Target, a flavin reductase from Actinomycetes (possibly one domain of it): MIVASPRPGSFVHALAEAAASTLSEAGHEVRFHDLYVERFNPVLDPAEAATTRTADESAFTVGADPLTTRHRRELYTADTLVVAHPNWWGKPPAIMAGWIDRVIVAGVAYRLDSAEGEPTCLLRLQRLIVLNTGDTAPERESKVFGDPLSAIWERCIGAYLGDATVERLLASPLSGSSPEQRETWLARARRIAAPG

Starting binder, a 123-residue nanobody: QVQLVESGGGLVQPGGSLRLSCAASGRTSGIVVMNWVRQPPGKGLEWVSGIYRFSGQTVYADSVEGRFTIIRDNDKKMVYLQMTSLKTEDTAVYYCAKDIPDFEDSDIELDSEGQGTQVTVSS

In silico complex, binder last:
């Protein structure tokens, strides 16, 4: 579980908590990471910039602080990844983008044997769950902006996750939403998180 | 269903301290966040503090941050509000409530059967 919102009172946190609680009650061991609370370092070290890397023990530690190494090892063994963040300019927040850059790396998440080759997934991941908030209605997000977060998670990143299923919730527009609408989004987060 | 019962209110002087308790019973597995809300005399409900059930992260209204501490004990199904440096403006009936994800929403509706607990701060 990876959460990226600077305010602990955010609806991003509420969605993350609903999903985490559901997974925990179903018997999963949930590793809950709030990137802002952990002060995750999003800045890539030059040693991390290699596009091809041997899939061995050194891939977990190259250029990494202990927290980044822990995230890499946890991702490598996970069956389910849940990410929760707002839509900022059609992208994840910088700290989440840095998490992607530093954790979903060659030798940990995928192997690429040549520039022309298809990536080989190294993860055990069966499910990616994406929980987003936004201020633009879903129809307008799709028609006007092309829904770039869907492209990022479901196509760009999803292509590197092997046979993992990708499920995404967009709680939008959040501003001016009713308590009933917010309860509906929380219920959807619980249903998506439920096994099966 | 879940039942929430508040206790620990009373009369204190300004600058005093008080600890409120919220006992939860019944099915608590679906709860995302536990909250304290208050109703000052002649006013509507006002959100005070929340604590997330899974992570344990805490959130406070600006008016109480630094003075109040929300605490949970999941094993005992208890939530507490430790209040310090109390002011006359803190006089209210205090309620605990579940799942109020918009902490600045002035249209708070209680999801509990509790009668609340009265806190009176008076010299």
């Amino acid at each position: 579980m990876i959460v990226a919102s600077p305010r602990p009172g955010s609806f991003v946190h509420a969605l993350a908590e609903a999903a985490a609680s559901t997974l925990s009650e179903a018997g999963h061991e949930v590793r809950f990471h709030d990137l802002y609370v952990e002060r995750f370092n999003p800045v890539l070290d030059p040693a991390e910039a290699a596009t091809t890397r041997t899939a061995d023990e050194s891939a977990f530690t190259v250029g990494a602080d202990p927290l980044t190494t822990r995230h890499r090892r946890e991702l490598y063994t996970a069956d389910t990844l849940v990410v929760a963040h707002p839509n900022w300019w059609g992208k994840p927040p910088a700290i989440m983008a840095g998490w992607i850059d530093r954790v979903i790396v060659a030798g940990v998440a995928y192997r690429l044997d040549s520039a022309e080759g298809e990536p080989t997934c190294l993860l055990r991941l069966q499910r990616l769950i994406v929980l987003n908030t936004g201020d633009t209605a879903p129809e307008r997000e799709s028609k006007v902006f092309g829904d770039p977060l869907s492209a990022i998670w479901e196509r760009c990143i999803g292509a590197y996750l092997g046979d993992a299923t990708v499920e995404r919730l967009l709680a939008s527009p959040l501003s001016g939403s009713s308590p009933e609408q917010r309860e509906t989004w929380l219920a959807r987060a619980r249903r998506i998180a439920a096994p099966g | 269903q879940v039942q929430l019962v508040e206790s620990g209110g009373g009369l204190v002087q300004p600058g005093g301290s008080l600890r409120l308790s919220c006992a939860a019973s019944g099915r608590t597995s679906g709860i995302v966040v536990m909250n304290w809300v208050r109703q000052p005399p002649g006013k509507g409900l006002e959100w005070v503090s929340g604590i997330y059930r899974f992570s344990g992260q805490t959130v406070y209204a600006d008016s109480v941050e630094g003075r109040f501490t929300i605490i949970r004990d999941n094993d005992k199904k208890m939530v507490y509000l430790q209040m310090t440096s109390l002011k006359t403006e803190d006089t209210a009936v205090y309620y605990c409530a579940k799942d109020i994800p918009d902490f600045e929403d002035s249209d708070i509706e209680l999801d509990s059967e509790g009668q609340g607990t009265q806190v009176t701060v008076s010299s």

The site was mostly helical, bordered by a loop at target Arg7 to Ser10 and a strand carrying target Phe32 and Asp34. Numbering runs sequentially along each chain, not by an antibody scheme. Every structure and outcome here reflects a computed view of the interface, not a lab measurement.

Round 1 modeled V32L, which appeared to impair binding severely. Binder Val32 had rested against target Ala14, Glu17 and Ala18, and with leucine the nanobody could not be placed reliably. Leucine's shape may have suited that shallow helical patch poorly.

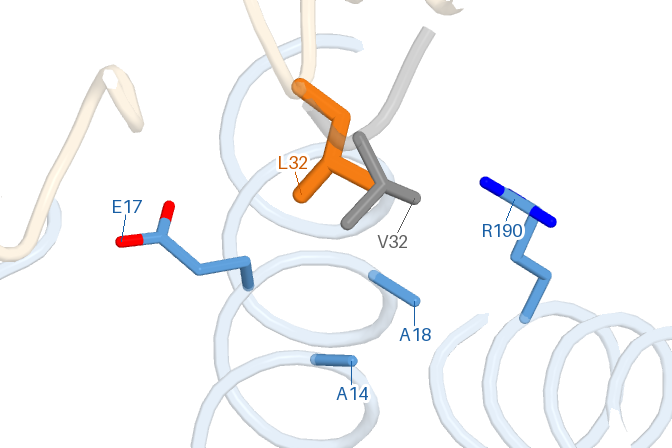
V32L beside target Ala14, Glu17, Ala18 and Arg190, with the old side chain gray, the new one orange and target residues blue. Throughout, dashed lines are the polar contacts of just the one model drawn; the text follows the consensus of the predictions, so the two can differ.

In round 2, the R53K variant was predicted to bind about as well as the starting design, which stayed in place. Binder Arg53 only grazed target Glu17, Ser21 and Glu25. Lysine formed a salt bridge with Glu25, but exposed charge pairs often gain little over contact with water.

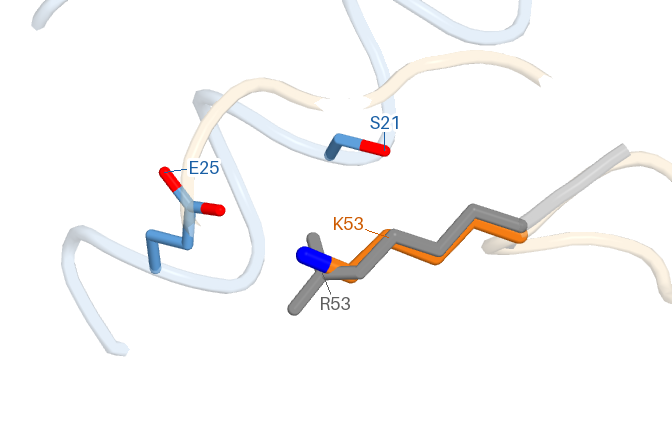
R53K with target Ser21 and Glu25.

Against the best design so far, G30K in round 3 likely lost heavily on binding. The backbone of binder Gly30 had hydrogen-bonded to target Arg190, and lysine left the docking uncertain. Glycine may allow a backbone shape or close approach that a long side chain prevents.

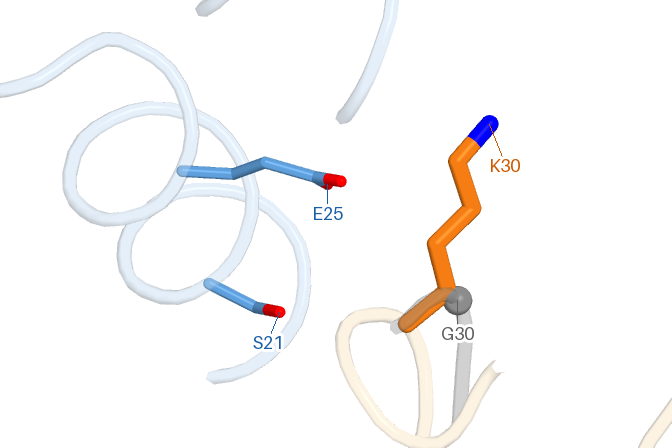
G30K near target Ser21 and Glu25.

Carrying Q57T in round 4, the binder was expected to attach less firmly. Binder Gln57 had hydrogen-bonded to target Asp34. Threonine, which gave no dependable pose, may be too short to reach that carboxylate.

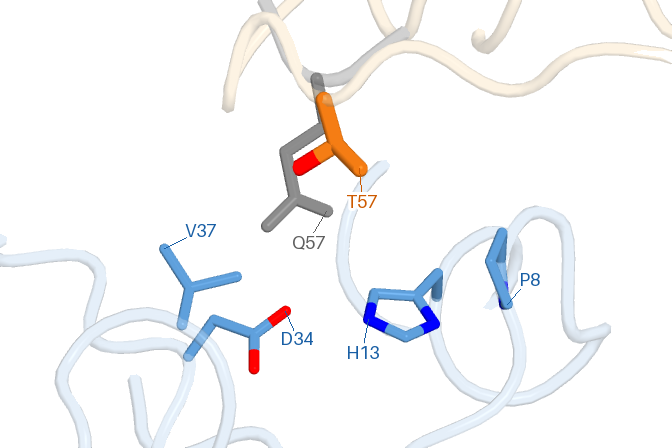
Q57T with target Pro8, His13, Asp34 and Val37.

As a variant of the best design so far, F54L in round 5 was a much weaker predicted binder. Binder Phe54 had lain against target Ala20, Ser24, Val30 and Phe32 while its backbone bonded to Glu17. No convincing complex emerged with leucine, suggesting that this largely nonpolar patch needs the broad ring.

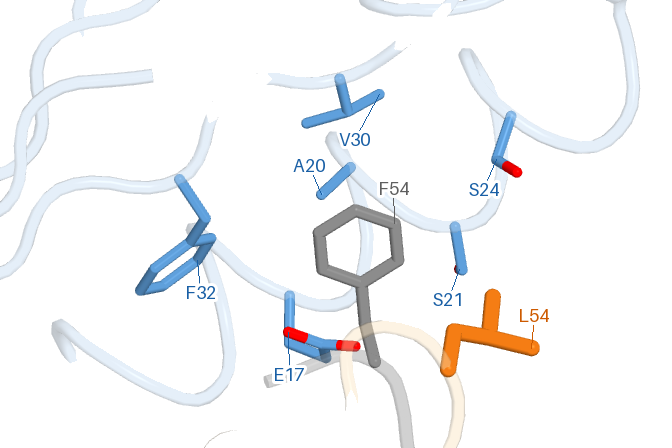
F54L among target Glu17, Ala20, Ser21, Ser24, Val30 and Phe32.

Computed for F103H in round 6: weaker binding. Binder Phe103 had covered target Gly9, where the lack of a side chain leaves the backbone accessible. Histidine made the placement doubtful, perhaps because its smaller, more polar ring is a poorer cover.

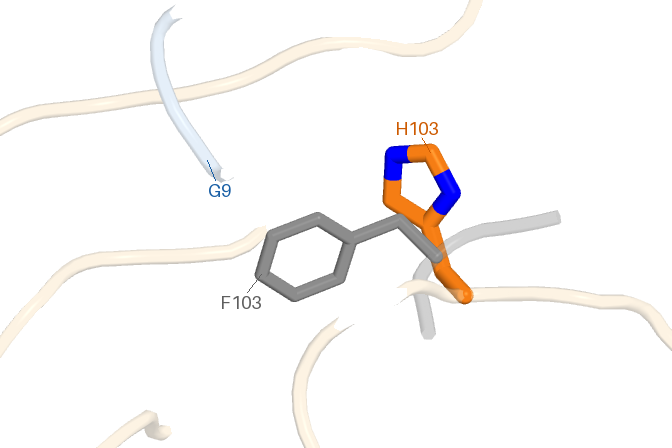
F103H beside target Gly9.

Round 7 modeled F103G, which appeared to impair binding greatly. Again the binder found no clear position. Glycine removed the side chain that had covered target Gly9 and probably loosened the binder's loop too.

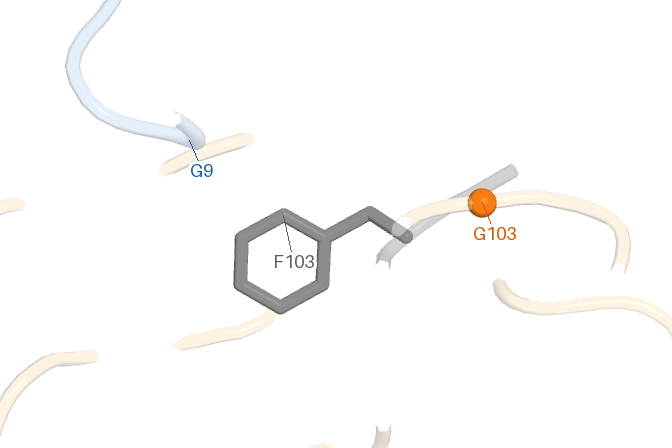
F103G laid onto the earlier design's pose, beside target Gly9.

The V32W variant in round 8 roughly tied the best design so far in predicted binding and was not kept. Tryptophan retained valine's contacts and reached target Leu186, while binder Gly30 and Arg53 gained hydrogen bonds. However, binder Val59, Pro101 and Phe103 lost their packing against target Pro8, Arg182 and Gly9, respectively, so the changes may have canceled. Bulk alone therefore seems not to explain the leucine result.

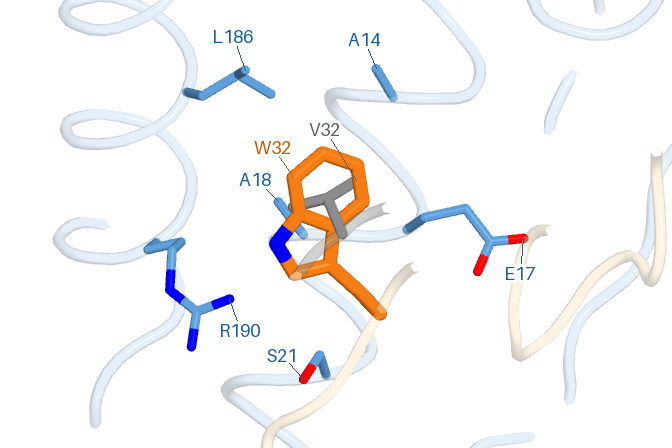
V32W with target Ala14, Glu17, Ala18, Ser21, Leu186 and Arg190.

In round 9, F54M likely lost on binding against the still unchanged starting design. Methionine is hydrophobic and flexible, yet it yielded no trustworthy pose. This again suggested that the patch around target Val30 and Phe32 prefers a flat, rigid ring.

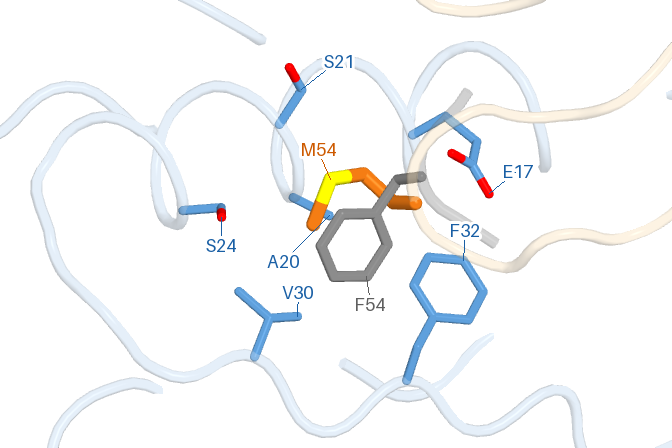
F54M among target Glu17, Ala20, Ser21, Ser24, Val30 and Phe32.

Carrying Y52W in round 10, the binder was predicted to attach more firmly, and the replacement was kept. Like tyrosine, tryptophan bonded to the backbone of target Pro8 and lay against His13 and Glu17, but it also reached Gly9 and Ala14. The larger ring probably filled this junction of loop and helix better. Elsewhere, binder Gln57 gained packing against target Asp34, and binder Pro101 lost it against target Arg182.

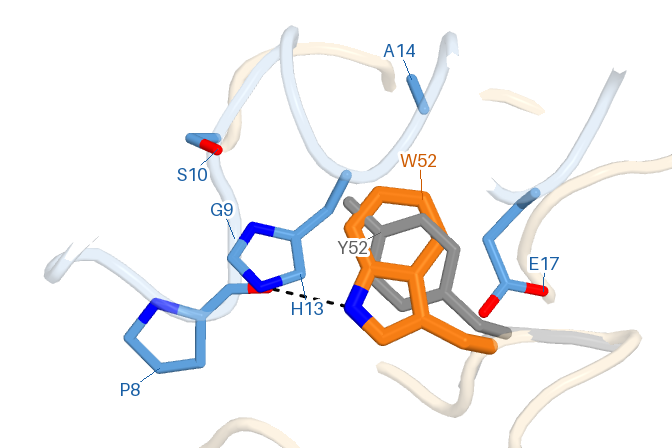
Y52W with target Pro8, Gly9, Ser10, His13, Ala14 and Glu17.

Built on that design, S29R/F54L/E104D in round 11 was a far weaker predicted binder, with no settled pose. Binder Ser29 had only brushed target Glu25, whereas binder Glu104 had formed a salt bridge with target Arg7 that a shorter aspartate might miss. F54L was the natural suspect after round 5, though the three effects were not separated.

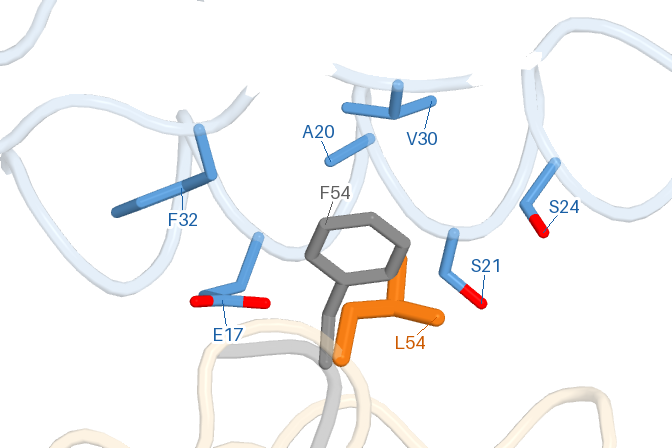
F54L, one of three replacements, with target Glu17, Ala20, Ser21, Ser24, Val30 and Phe32.

Computed for G30L/F54I/F103Y in round 12: much weaker binding. The replacements touched three contact points at once, at target Arg190, the patch around target Phe32, and target Gly9. The resulting complex was too uncertain to interpret, and no single replacement could be blamed.

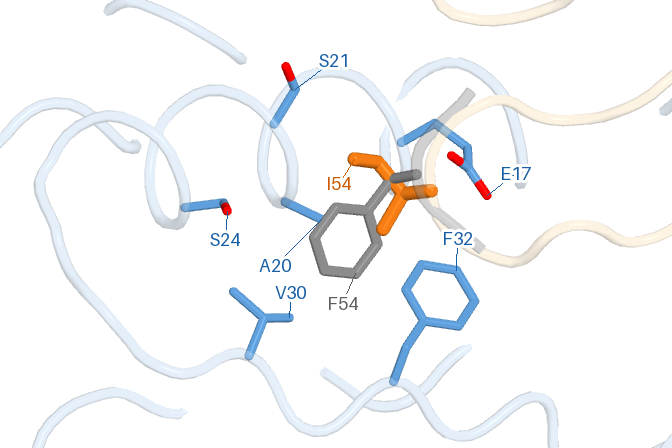
F54I among target Glu17, Ala20, Ser21, Ser24, Val30 and Phe32.

Round 13 modeled D111G, which appeared to enhance binding and was carried forward with Y52W. Neither aspartate nor glycine at binder position 111 touched the target consistently, so the contacts did not explain the gain. An effect on loop shape or overall charge is possible.

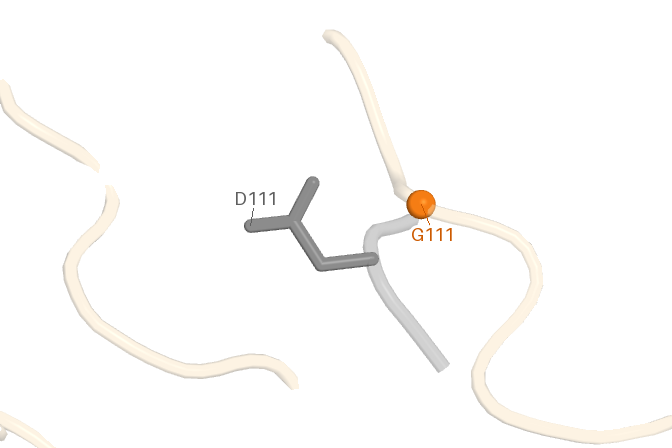
D111G, with no target residue close enough to draw.

The D105I variant in round 14 was predicted to bind far more weakly than the best design so far. Binder Asp105 had paired with target Arg182 at the start, but here neither it nor isoleucine made a steady contact. The harm may have been indirect, since binder Glu104 lost its packing and salt bridge with target Arg7, and binder Gln57 its packing against target Asp34.

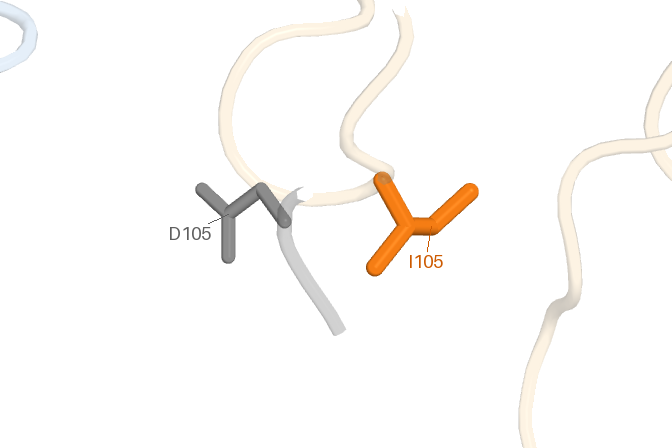
D105I, with the old binder laid onto the new pose and no target residue close enough to draw.

Against the best design so far, W52Y in round 15 likely lost by a wide margin. Tyrosine kept the hydrogen bond to target Pro8 but gave up Gly9 and Ala14, and binder Gln57 stopped packing against target Asp34. Gains elsewhere, including a salt bridge from binder Asp105 to target Arg182, apparently could not make up for the smaller ring.

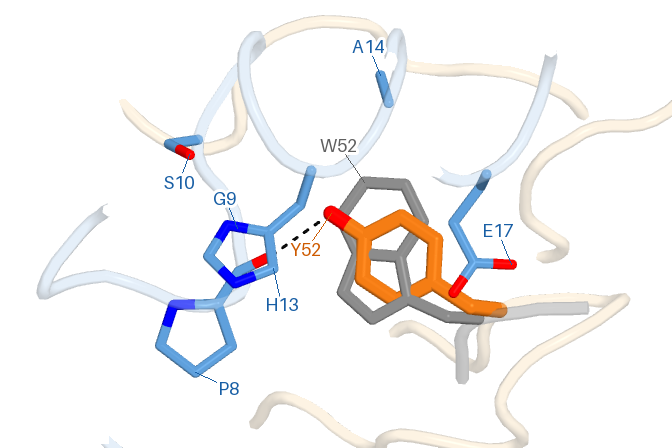
W52Y with target Pro8, Gly9, Ser10, His13, Ala14 and Glu17.

Carrying R53W/P101T/F103M in round 16, the binder was expected to attach more firmly, and all three were kept. Binder Trp53 gave up a salt bridge that arginine had by then formed with target Glu25, and only skimmed Glu17. Binder Thr101 settled against target Phe11 and Ala14, where proline had hardly reached Phe11. Binder Met103 still covered target Gly9 and added a hydrogen bond between their backbones.

Binder Asp105 also regained target Arg182, and binder Val32 traded target Glu17 for Ala14. On the other hand, binder Glu104 lost packing against target Arg7, and binder Asp99 came near the like-charged target Glu183. The binder's long loop may have seated better overall, but no replacement could be credited alone.

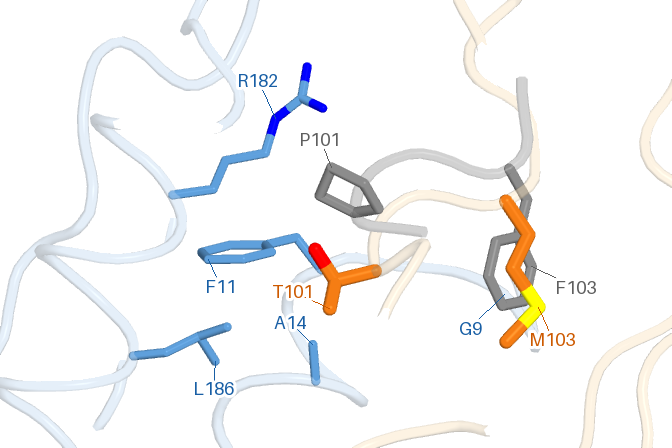
P101T/F103M with target Gly9, Phe11, Ala14, Arg182 and Leu186.

The best design overall carried Y52W/R53W/P101T/F103M/D111G and was predicted to bind far better than the start: QVQLVESGGGLVQPGGSLRLSCAASGRTSGIVVMNWVRQPPGKGLEWVSGIWWFSGQTVYADSVEGRFTIIRDNDKKMVYLQMTSLKTEDTAVYYCAKDITDMEDSDIELGSEGQGTQVTVSS

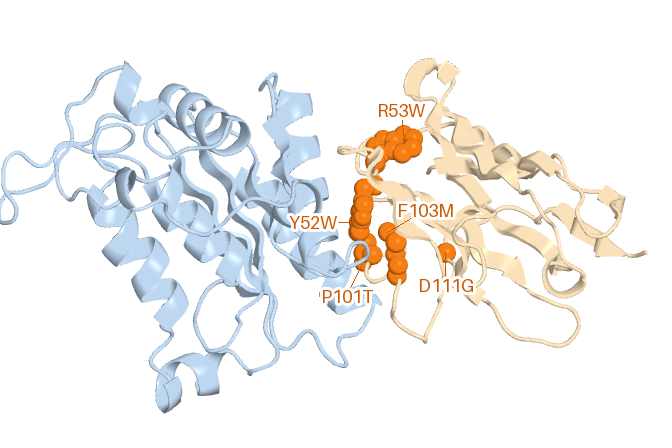
The whole final complex, with the target pale blue, the binder pale orange and side chains that differ from the start as orange spheres.

For this target, the predictions favored two aromatic anchors on the binder: Trp52, spanning target Pro8 to Glu17, and Phe54, on the patch around target Val30 and Phe32. Around them, they favored binder Gly30 near target Arg190, Gln57 reaching target Asp34, and valine or tryptophan at binder position 32. In the binder's long loop, they favored Thr101 and Met103 (tested only together with Trp53), Gly111, and acidic residues at 102, 104 and 105 facing target Arg7 and Arg182. A salt bridge from binder position 53 appeared dispensable.

The binder changes they argued against were nonaromatic side chains at 54, a return to tyrosine at 52, bulk at 30, leucine at 32, threonine at 57, histidine or glycine at 103, and isoleucine at 105.